The target was an SHSP domain-containing protein from Actinomycetes, and the sequence used may be one domain of it. Small heat shock proteins are chaperones that help keep unfolding proteins from clumping. The binder was a minibinder of 71 residues.

Target sequence: MVFMRFDPLRGPDRPAEHVNSAARAARTLPLEMLRRGDHVVVAIDLAGVNPRNIEVTVEGNVVEIGTRRLSLQQDGDEVIVDERGHGELRRHLFLGVDVDPSAMTAACERGVLTLTIPRSQACKPRKVEIESADEGRRALRSGSDHQRTVTA

Starting binder sequence: SEETVLLRKSLKGTYFVVLLVKDDDGIYRNEVLLETKDEDEAYAYFDENVDEDEYDAFVDEYGEDFVVAVQ

In silico complex, binder last:
Amino acid sequence: MVFMRFDPLRGPDRPAEHVNSAARAARTLPLEMLRRGDHVVVAIDLAGVNPRNIEVTVEGNVVEIGTRRLSLQQDGDEVIVDERGHGELRRHLFLGVDVDPSAMTAACERGVLTLTIPRSQACKPRKVEIESADEGRRALRSGSDHQRTVTA
Amino acid sequence: SEETVLLRKSLKGTYFVVLLVKDDDGIYRNEVLLETKDEDEAYAYFDENVDEDEYDAFVDEYGEDFVVAVQ
């Protein structure tokens, strides 16, 4: 019996942390991501961020965008509403194997960081030599664990 | 709309269990269901919340390595 753990549009009675944290994080570094042909294009809103404080880190198919947004607040201020997010801000992109983030380009204009992530060259077919010393027995772990497919 | 639960690990070792939804316009949205540095907690939560049929259906249509953007 398959079920319905939640309605993602309405959601179950979600813990405030899960829903509110995701919504607030999305509003602090809003992001648009598109597949454009064989590229991935990402736009990240960085209004109020000093471009010198933008850091983009790539390892494998994971990209982290980190930055710092300064608050306007000073001593003696009364904060009435704060929806912007301050201090250290971060987004994580977990990309598919069809693109190569290590070859991406980045540009920042009008407070928007744009990343362009090209197709991976590793998609070319190649002949694999089979080495048969005592290794015919390796195959047990591959391909059968759908629910534990995890990318880093 | 189509959906699945995914497990992802950041460069700093933080695990995210994410609900990924493709809406009627074909736009992906995601919601972080759990964020933790505890690997055992992350896997347990993922295993409890993933629906194998939904996951397999999502993979069959969109491929196994979905692009996911997380906070």
């Amino acid at each position: 019996m398959v079920f319905m753990r939640f309605d993602p549009l309405r959601g179950p009675d979600r813990p405030a942390e899960h829903v509110n944290s995701a919504a607030r994080a999305a509003r602090t570094l809003p992001l648009e991501m598109l597949r454009r042909g064989d590229h991935v294009v990402v736009a990240i809103d960085l209004a109020g961020v000093n471009p010198r404080n933008i850091e983009v880190t790539v390892e494998g198919n994971v990209v982290e965008i980190g930055t710092r947004r300064l608050s306007l607040q000073q001593d003696g201020d009364e904060v009435i509403v704060d929806e912007r997010g301050h201090g250290e801000l971060r987004r994580h992109l977990f990309l598919g194997v069809d693109v190569d983030p290590s070859a991406m380009t980045a540009a920042c204009e009008r407070g928007v960081l744009t990343l362009t992530i090209p197709r991976s060259q590793a998609c070319k077919p190649r002949k694999v030599e089979i080495e048969s010393a005592d290794e015919g027995r390796r195959a047990l772990r591959s391909g059968s664990d759908h629910q534990r497919t995890v990318t880093a | 709309s189509e959906e699945t639960v995914l497990l992802r690990k950041s460069l700093k070792g933080t695990y995210f269990v994410v609900l990924l939804v493709k809406d009627d316009d074909g736009i992906y949205r995601n919601e972080v269901l759990l964020e933790t540095k505890d690997e055992d907690e992350a896997y347990a939560y993922f295993d409890e919340n993933v629906d194998e049929d939904e996951y397999d259906a999502f993979v069959d249509e969109y491929g196994e390595d979905f692009v996911v953007a997380v906070q």

Everything below was computed, the structures and the binding outcomes alike; nothing was measured at the bench.

The site on the target was mostly strand. Leu31 and Met33 offered greasy surface, and so did Phe94 and Leu95 on a neighboring stretch that ran on into a loop, Gly96 to Val99. Charge was scattered around it: Arg90 and Arg91 on one side, Glu59 and Glu64 on another, Asp98 in the loop. In the starting model, the binder's last strand paired backbone to backbone with target His92 and Phe94 through its Val68 and Val70. Binder Phe16 lay against the same two target residues, binder Leu11 sat among Thr57, Glu59 and Val62, and binder Lys12 formed a salt bridge with target Glu64 while sitting close to the like charge of Arg90. This starting design was the first current lead.

The first variant carried Glu3→Val, on the binder's first strand. The predicted verdict on Glu3→Val was reduced binding, and the starting design stayed the current lead. Glu3 had made no steady contact with the target. Val3 rested against target Phe6, a sensible greasy pairing, but the binder settled a little differently and the salt bridge from Lys12 to target Glu64 was gone. That lost charge pairing may have cost more than the new contact returned.

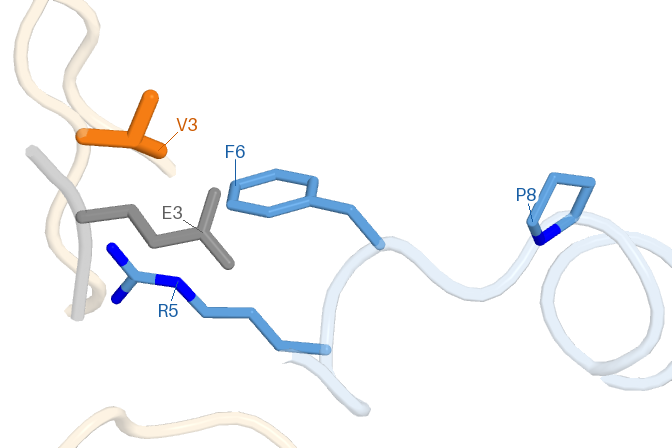
Close-up of Glu3→Val near target residues Arg5, Phe6 and Pro8, with the old side chain in gray, the new one in orange and the target's residues in blue. The close-ups each come from a single predicted structure, whose polar contacts are dashed; only those that persist from model to model count as bonds in the text.

The next variant paired Arg29→Trp with Val32→Leu, both on the binder's third strand. With these two mutations engineered in, the target was predicted to find the binder a looser partner, so the current lead did not change. Arg29 had touched nothing steadily, and Val32 had only grazed target Ala22. The model gave no trustworthy placement for either new side chain, so the contacts could not explain the drop or divide it between the two.

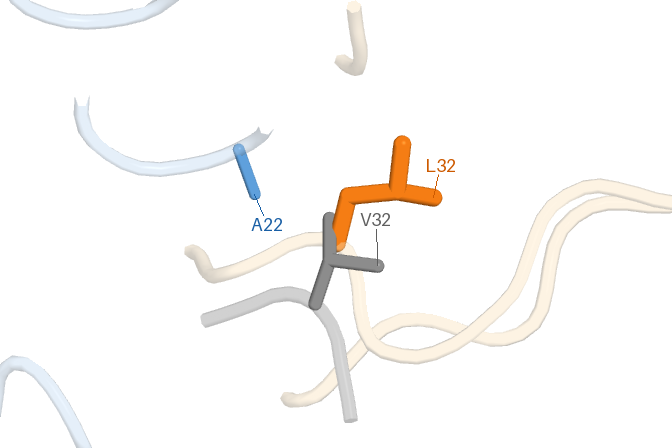
Close-up of Val32→Leu, with target residue Ala22 drawn.

Glu3→Lys was then combined with Asp65→Pro, the latter in the loop before the binder's last strand. Under this pair, the predicted affinity moved sharply downward, and the current lead stood. Glu3 was still without a target contact, while Asp65 had brushed target Gly96 and Val97. Neither replacement could be placed reliably, so no contact accounted for the size of the loss, and the two mutations could not be told apart.

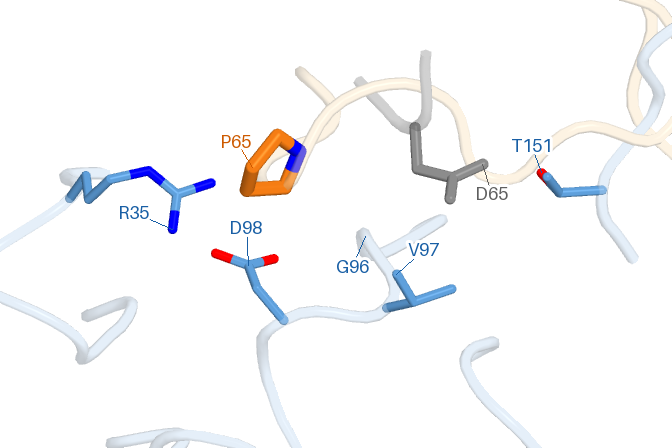
Close-up of Asp65→Pro, the variant laid onto the earlier design's pose, near target residues Arg35, Gly96, Val97, Asp98 and Thr151.

Asp65→Asn was tried alone at the same loop position. The predicted verdict on Asp65→Asn was improved binding, and this variant became the current lead. Where Asp65 had only skimmed Gly96 and Val97, Asn65 settled against target Asp98. Removing a negative charge beside an acidic residue probably helped. The gain came even though the binder shifted and the salt bridge between Lys12 and target Glu64 was lost again.

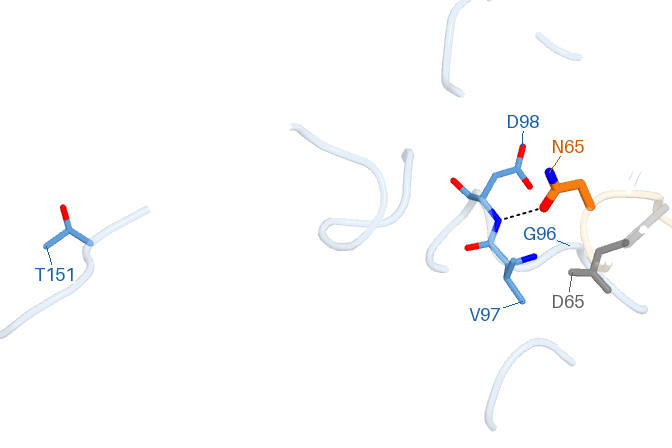
Close-up of Asp65→Asn near target residues Gly96, Val97, Asp98 and Thr151.

Lys12→Arg, in a binder loop, kept the positive charge but changed the group that carried it. With this mutation engineered in, the target was predicted to find the binder a tighter partner, and Arg12 was carried forward in the new current lead. Lys12 had been left near the like charge of target Arg90 with no partner. Arg12 formed a salt bridge with target Glu64 and also lay against Arg90, though the like charges were still close. The recovered charge pairing was the likeliest reason for the gain.

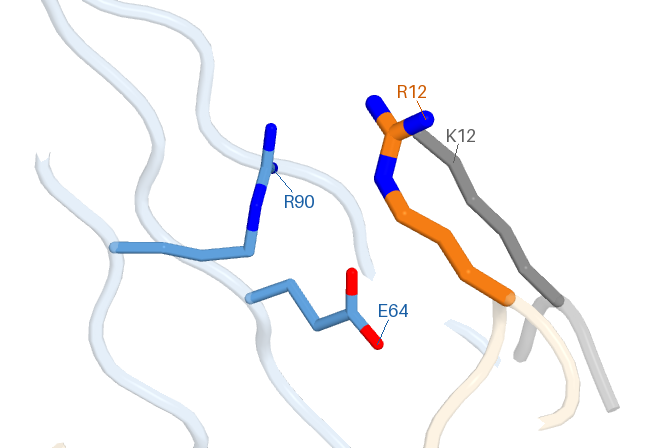
Close-up of Lys12→Arg beside target residues Glu64 and Arg90.

Leu33→Val, on the third strand, came together with Gln71→Asp at the binder's very end. Under this pair, the predicted affinity moved downward, and the current lead was kept. Leu33 had merely grazed target Glu17, and Val33 held nothing. Gln71 had lain against target Arg24, Thr28 and Arg91, with its backbone hydrogen bonded to Arg24; Asp71 kept only fleeting touches there. Binder Glu64 and Val70 picked up contacts with target Val97 and His92. The shorter side chain at 71 may have given up too much surface, despite a charge that should have suited the arginines, but the pair left this unproven.

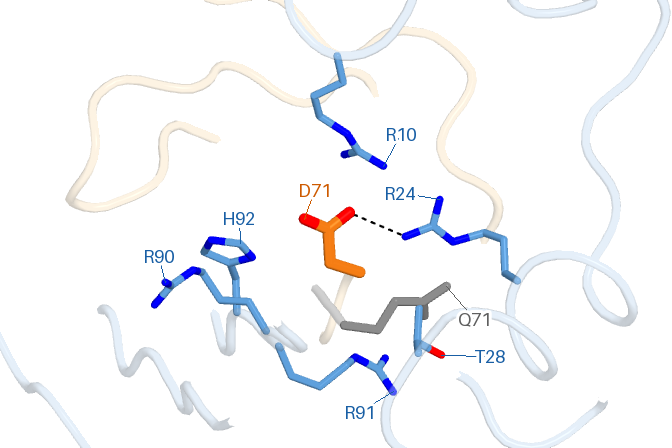
Close-up of Gln71→Asp among target residues Arg10, Arg24, Thr28, Arg90, Arg91 and His92.

Glu31→Asp, on the third strand, was joined to Val70→Phe on the last. The predicted verdict on the pair was reduced binding, and the current lead remained in place. Residue 31 touched nothing steadily before or after. Phe70 still lay against target Phe94 and kept its backbone pairing with His92, but the backbone hydrogen bond to Arg91 was lost. Elsewhere, Phe16 came away from Phe94, Val32 from target Arg24, and binder Glu35 lost its salt bridge with that same arginine. The added bulk of Phe70 may have pushed neighbors aside, though the two mutations were never separated.

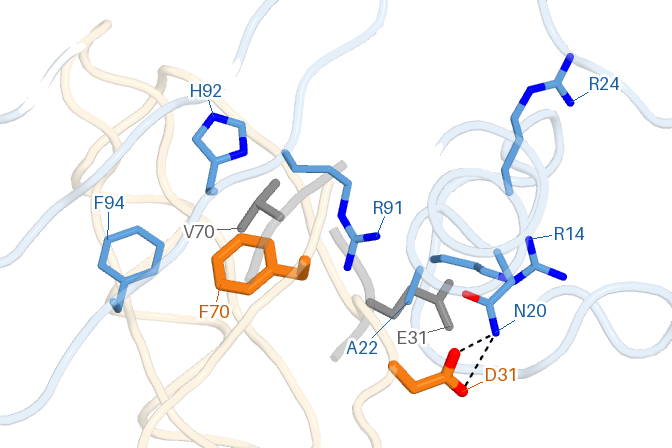
Close-up of Val70→Phe and Glu31→Asp near target residues Arg14, Asn20, Ala22, Arg24, Arg91, His92 and Phe94.

Phe16→Val tested the second strand by itself. With this mutation engineered in, the target was predicted to find the binder an essentially unchanged partner, and the current lead was not replaced. Phe16 had rested against target His92 and Phe94, an aromatic cluster, while Val16 met nothing steadily. The variant was modelled in a different pose altogether, so the side chain's own worth could not be read from the contacts.

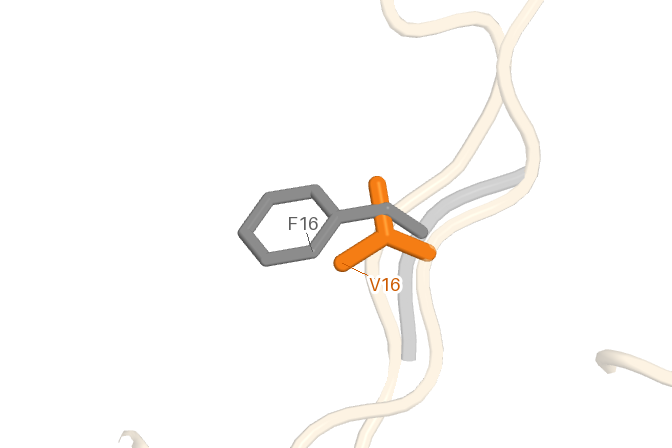
Close-up of Phe16→Val, the old binder laid onto the new pose, with no target residue close enough to be drawn.

Leu33→Pro was then paired with Glu54→Leu, on the binder's second helix. Under this pair, the predicted affinity moved far downward, and the current lead stood. Pro33 had no steady contact, where Leu33 had only skimmed target Glu17. Glu54 had held a salt bridge with target Arg5, which Leu54 could not make. The binder also shifted: Val32 gained a backbone hydrogen bond to target Arg24, Gln71 lost its own to the same residue, and Leu11 left target Glu64. The missing charge pair probably contributed, but proline in a strand may have done as much.

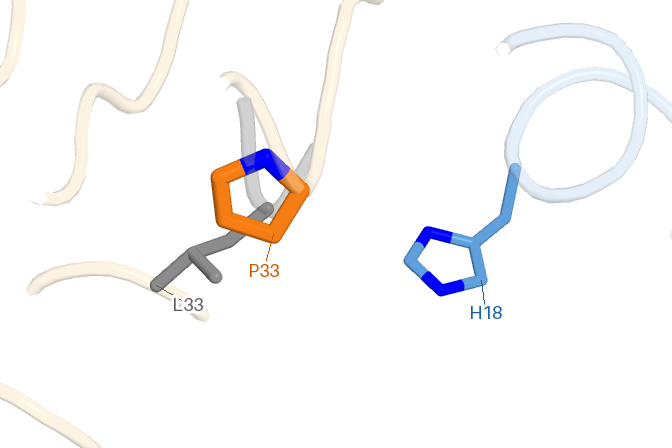
Close-up of Leu33→Pro, the old binder laid onto the new pose, with target residue His18 drawn.

Val67→Phe changed the binder loop just ahead of the last strand. The predicted verdict on Val67→Phe was improved binding, and Phe67 went into the current lead. Val67 had touched target Met33 and Leu95. Phe67 kept both and spread onto Val40, Gly96 and Val99, so a larger greasy surface was the likely reason. As the binder shifted, Asn65 came to rest against Gly96, and its side chain hydrogen bonded to the backbone of Val97 and Asp98. Some contacts of Val32 and Gln71 with target Arg24 and Arg91 were given up.

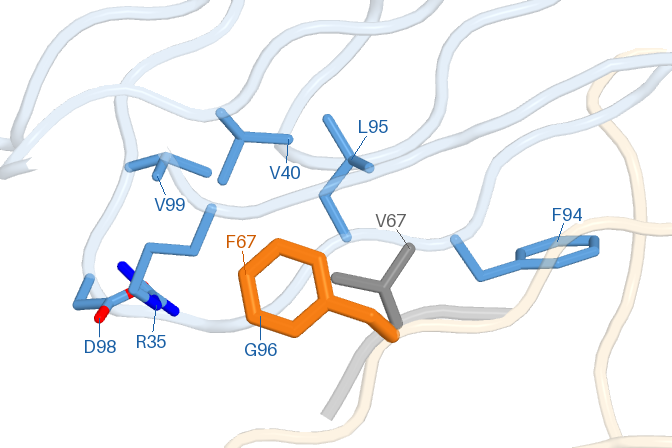
Close-up of Val67→Phe near target residues Arg35, Val40, Phe94, Leu95, Gly96, Asp98 and Val99.

Asn65→Phe returned to the loop position. With this mutation engineered in, the target was predicted to find the binder a looser partner, and Asn65 stayed in the current lead. Asn65 had lain against Gly96, Val97 and Asp98 while hydrogen bonding to the backbone of the last two and to Asp98 directly. Phe65 still touched Val97 and Asp98 but had no such hydrogen bonds. Trading a polar group for a greasy one likely cost more than the bulk gave back.

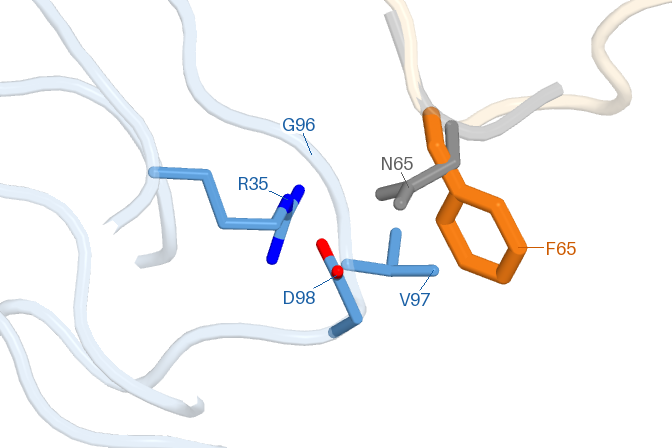
Close-up of Asn65→Phe near target residues Arg35, Gly96, Val97 and Asp98.

Glu3→His was then combined with Asn65→Gln. Under this pair, the predicted affinity moved downward, and the current lead was unchanged. His3, like Glu3, found no steady partner. Gln65 kept the amide group of asparagine on a longer side chain, yet it rested only on Asp98, without the hydrogen bonds to the loop. The extra length may have spoiled the fit, although His3 could not be ruled out as a contributor.

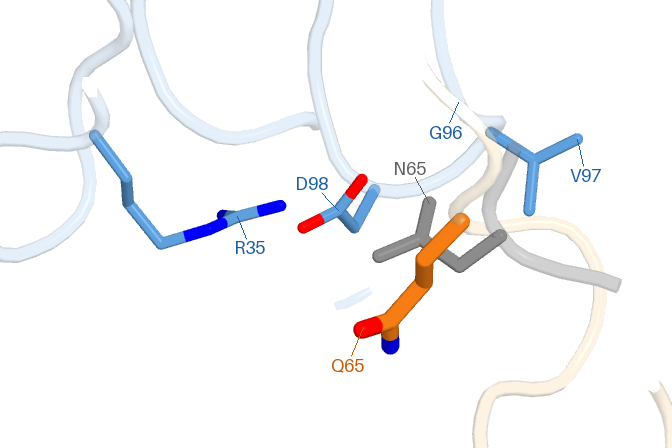
Close-up of Asn65→Gln near target residues Arg35, Gly96, Val97 and Asp98.

Arg12→Lys was paired with Glu64→Lys, a change to the binder's own residue 64. The predicted verdict on the pair was unchanged binding, near enough, and the current lead was retained. Lys12 kept the salt bridge with target Glu64 but lost the broader contact with that residue and Arg90. Binder Glu64 had only grazed target Val97, and Lys64 held nothing. The surviving charge pair may explain why so little changed, though one mutation could also have masked the other.

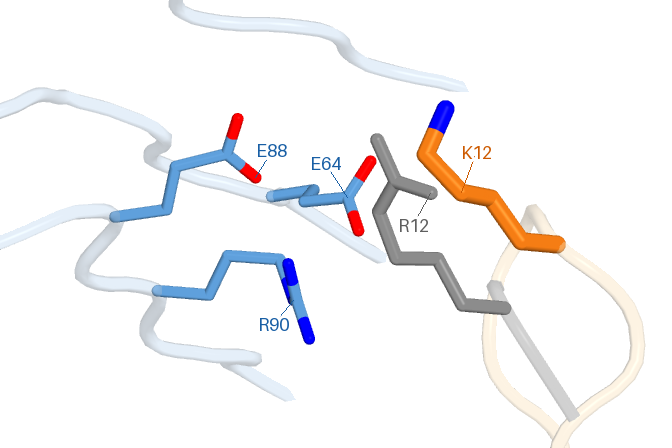
Close-up of Arg12→Lys near target residues Glu64, Glu88 and Arg90.

Val32→Phe revisited the third strand alone. With this mutation engineered in, the target was predicted to find the binder a much looser partner, and Val32 was kept. Neither side chain made a steady contact in this context. The binder shifted and Asn65 came off Gly96, too small a change to explain so large a drop.

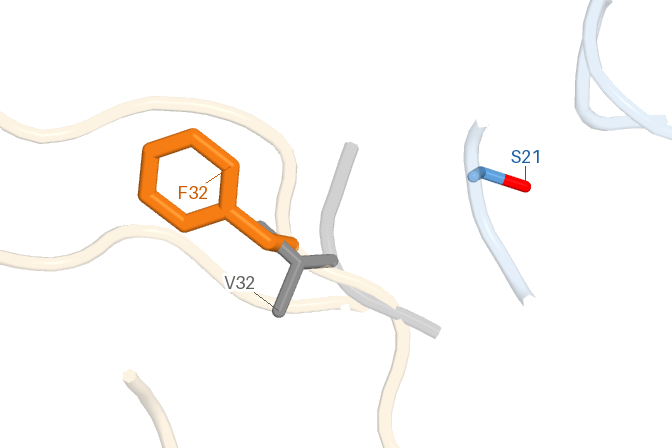
Close-up of Val32→Phe, with target residue Ser21 drawn.

Val18→Ile, on the second strand, was tried with Arg29→Ala on the third. Under this pair, the predicted affinity moved upward, and both mutations entered the current lead. Val18 had touched nothing steadily, whereas Ile18 lay against target Phe94. Residue 29 was free of the target before and after, and the side chain of Val68 gave up its own contact with Phe94. The larger greasy side chain at 18 was a plausible source of the gain, but the share due to Ala29 was not isolated.

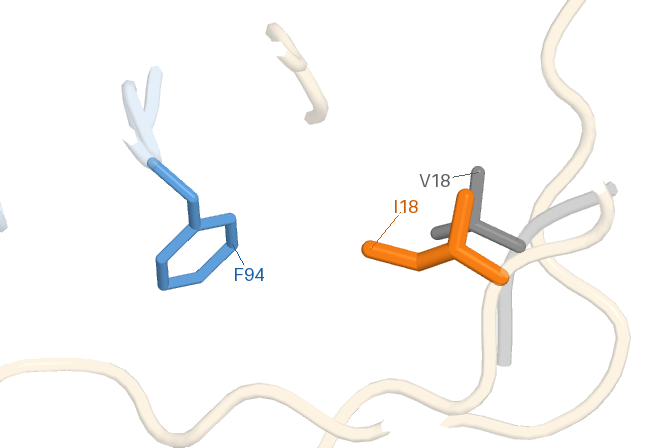
Close-up of Val18→Ile beside target residue Phe94.

Phe66→Trp altered the loop between Asn65 and Phe67. The predicted verdict on Phe66→Trp was reduced binding, and Phe66 stayed. The backbone of residue 66 was paired with that of target Gly96 in both models, and no other contact changed, so the contacts did not explain the result.

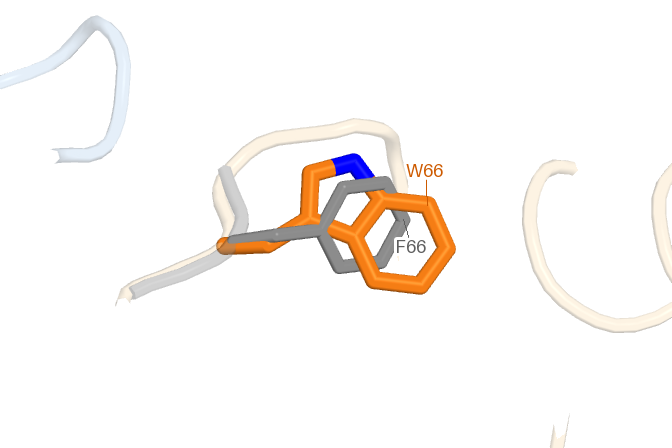
Close-up of Phe66→Trp, with no target residue close enough to be drawn.

Phe66→Leu took the same position to a smaller, non-aromatic side chain. With this mutation engineered in, the target was predicted to find the binder a looser partner, and the current lead held. The backbone pairing with Gly96 again survived. This time Ile18 lost Phe94 and Asn65 lost Val97, which suggested that residue 66 influenced its surroundings indirectly.

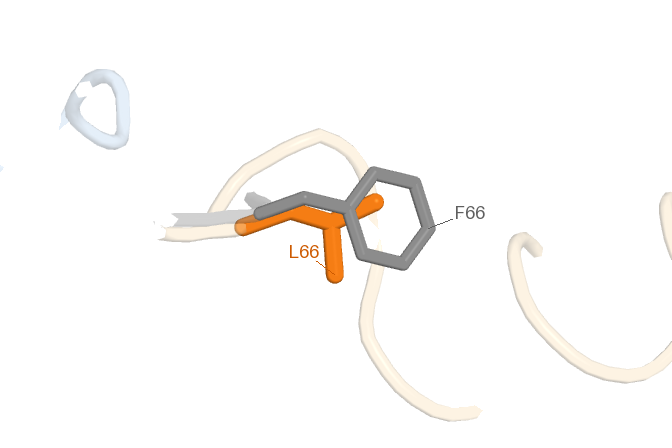
Close-up of Phe66→Leu, the old binder laid onto the new pose, with no target residue close enough to be drawn.

Ala69→Ile placed a bulkier greasy residue on the last strand. Under Ala69→Ile, the predicted affinity moved far downward, and Ala69 was kept. Ala69 had sat against target Leu31; Ile69 reached Met33 and Leu93 as well. Val68 regained Phe94 while Ile18 lost it, and the binder shifted. More greasy contact had not meant a better prediction, perhaps because the added bulk crowded the paired strands.

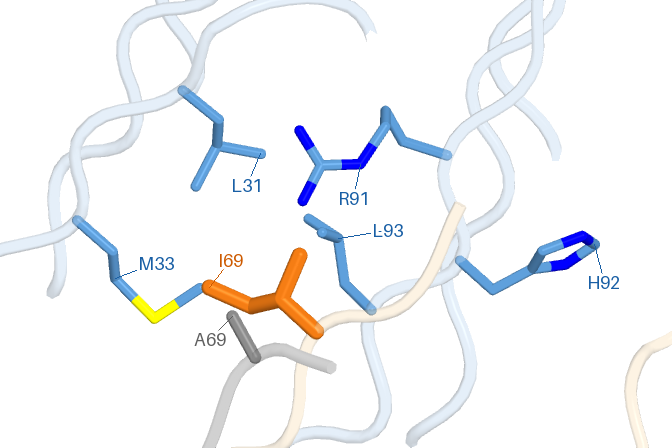
Close-up of Ala69→Ile near target residues Leu31, Met33, Arg91, His92 and Leu93.

Phe46→Tyr, on the first helix, was combined with Phe67→Val. The predicted verdict on the pair was strongly reduced binding, and the current lead was left as it was. Residue 46 had no steady target contact in either form. Phe67 had covered Met33, Arg35, Val40, Leu95, Gly96 and Val99; Val67 held only Met33 and Leu95. Asn65 gained a backbone hydrogen bond to target Arg35 but lost its contacts with Gly96 and Val97. The reduced greasy surface at 67 fitted the drop, with Tyr46 a possible contributor.

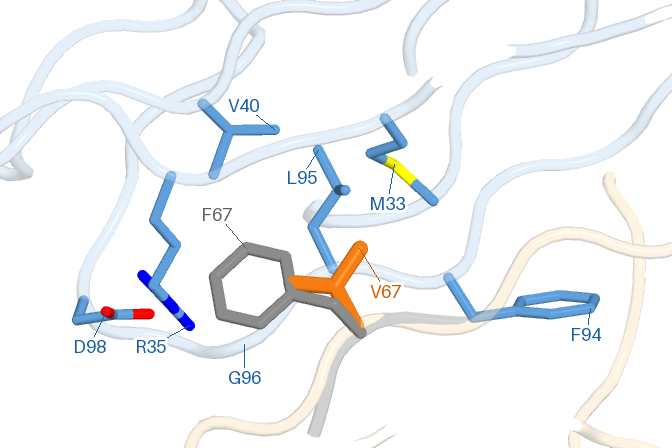
Close-up of Phe67→Val near target residues Met33, Arg35, Val40, Phe94, Leu95, Gly96 and Asp98.

The best design overall was therefore the lead carrying Lys12→Arg, Val18→Ile, Arg29→Ala, Asp65→Asn and Val67→Phe, predicted to bind far better than the starting design.

Best design sequence: SEETVLLRKSLRGTYFVILLVKDDDGIYANEVLLETKDEDEAYAYFDENVDEDEYDAFVDEYGENFFVAVQ

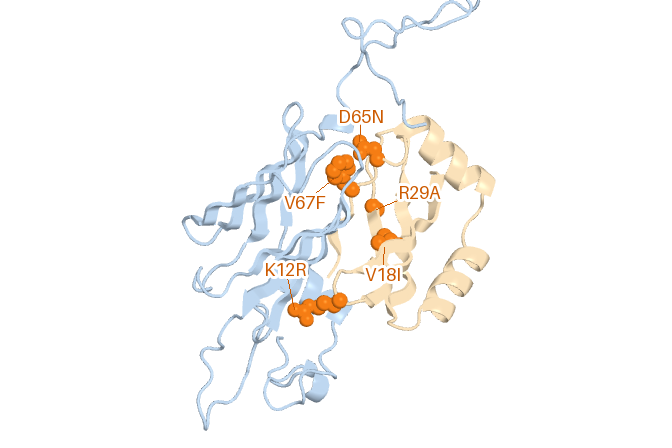
The whole final complex, with the target in pale blue, the binder in pale orange and the side chains that differ from the start shown as orange spheres.

Taken together, the predictions favored a binder that ran its last strand along target His92 and Phe94, with backbone pairing through Val68 and Val70, and kept the side chain between them small: Ala69 was clearly preferred to isoleucine.

Just ahead of that strand, position 67 wanted a large aromatic side chain to cover Met33, Val40 and Leu95. Position 65 wanted a compact, neutral, polar one for the Gly96 to Asp98 loop. Asparagine did better there than aspartate or phenylalanine; glutamine and proline also fared worse, but only alongside changes at residue 3. Phenylalanine was favored at 66 over tryptophan and leucine, for reasons the contacts did not settle.

Position 12 called for a positive charge facing target Glu64. Arginine improved on lysine when tested alone, yet the reverse change, made with a second mutation, cost almost nothing, so the preference was modest. Isoleucine at 18 looked useful against Phe94, with its credit still shared with Ala29. Phe16 appeared replaceable.

The predictions advised against phenylalanine at 32 and valine at 3, even though neither original residue there was a firm contact. They also gave reason for caution about removing Glu54, trimming Gln71 or enlarging Val70, each of which was tested only in company.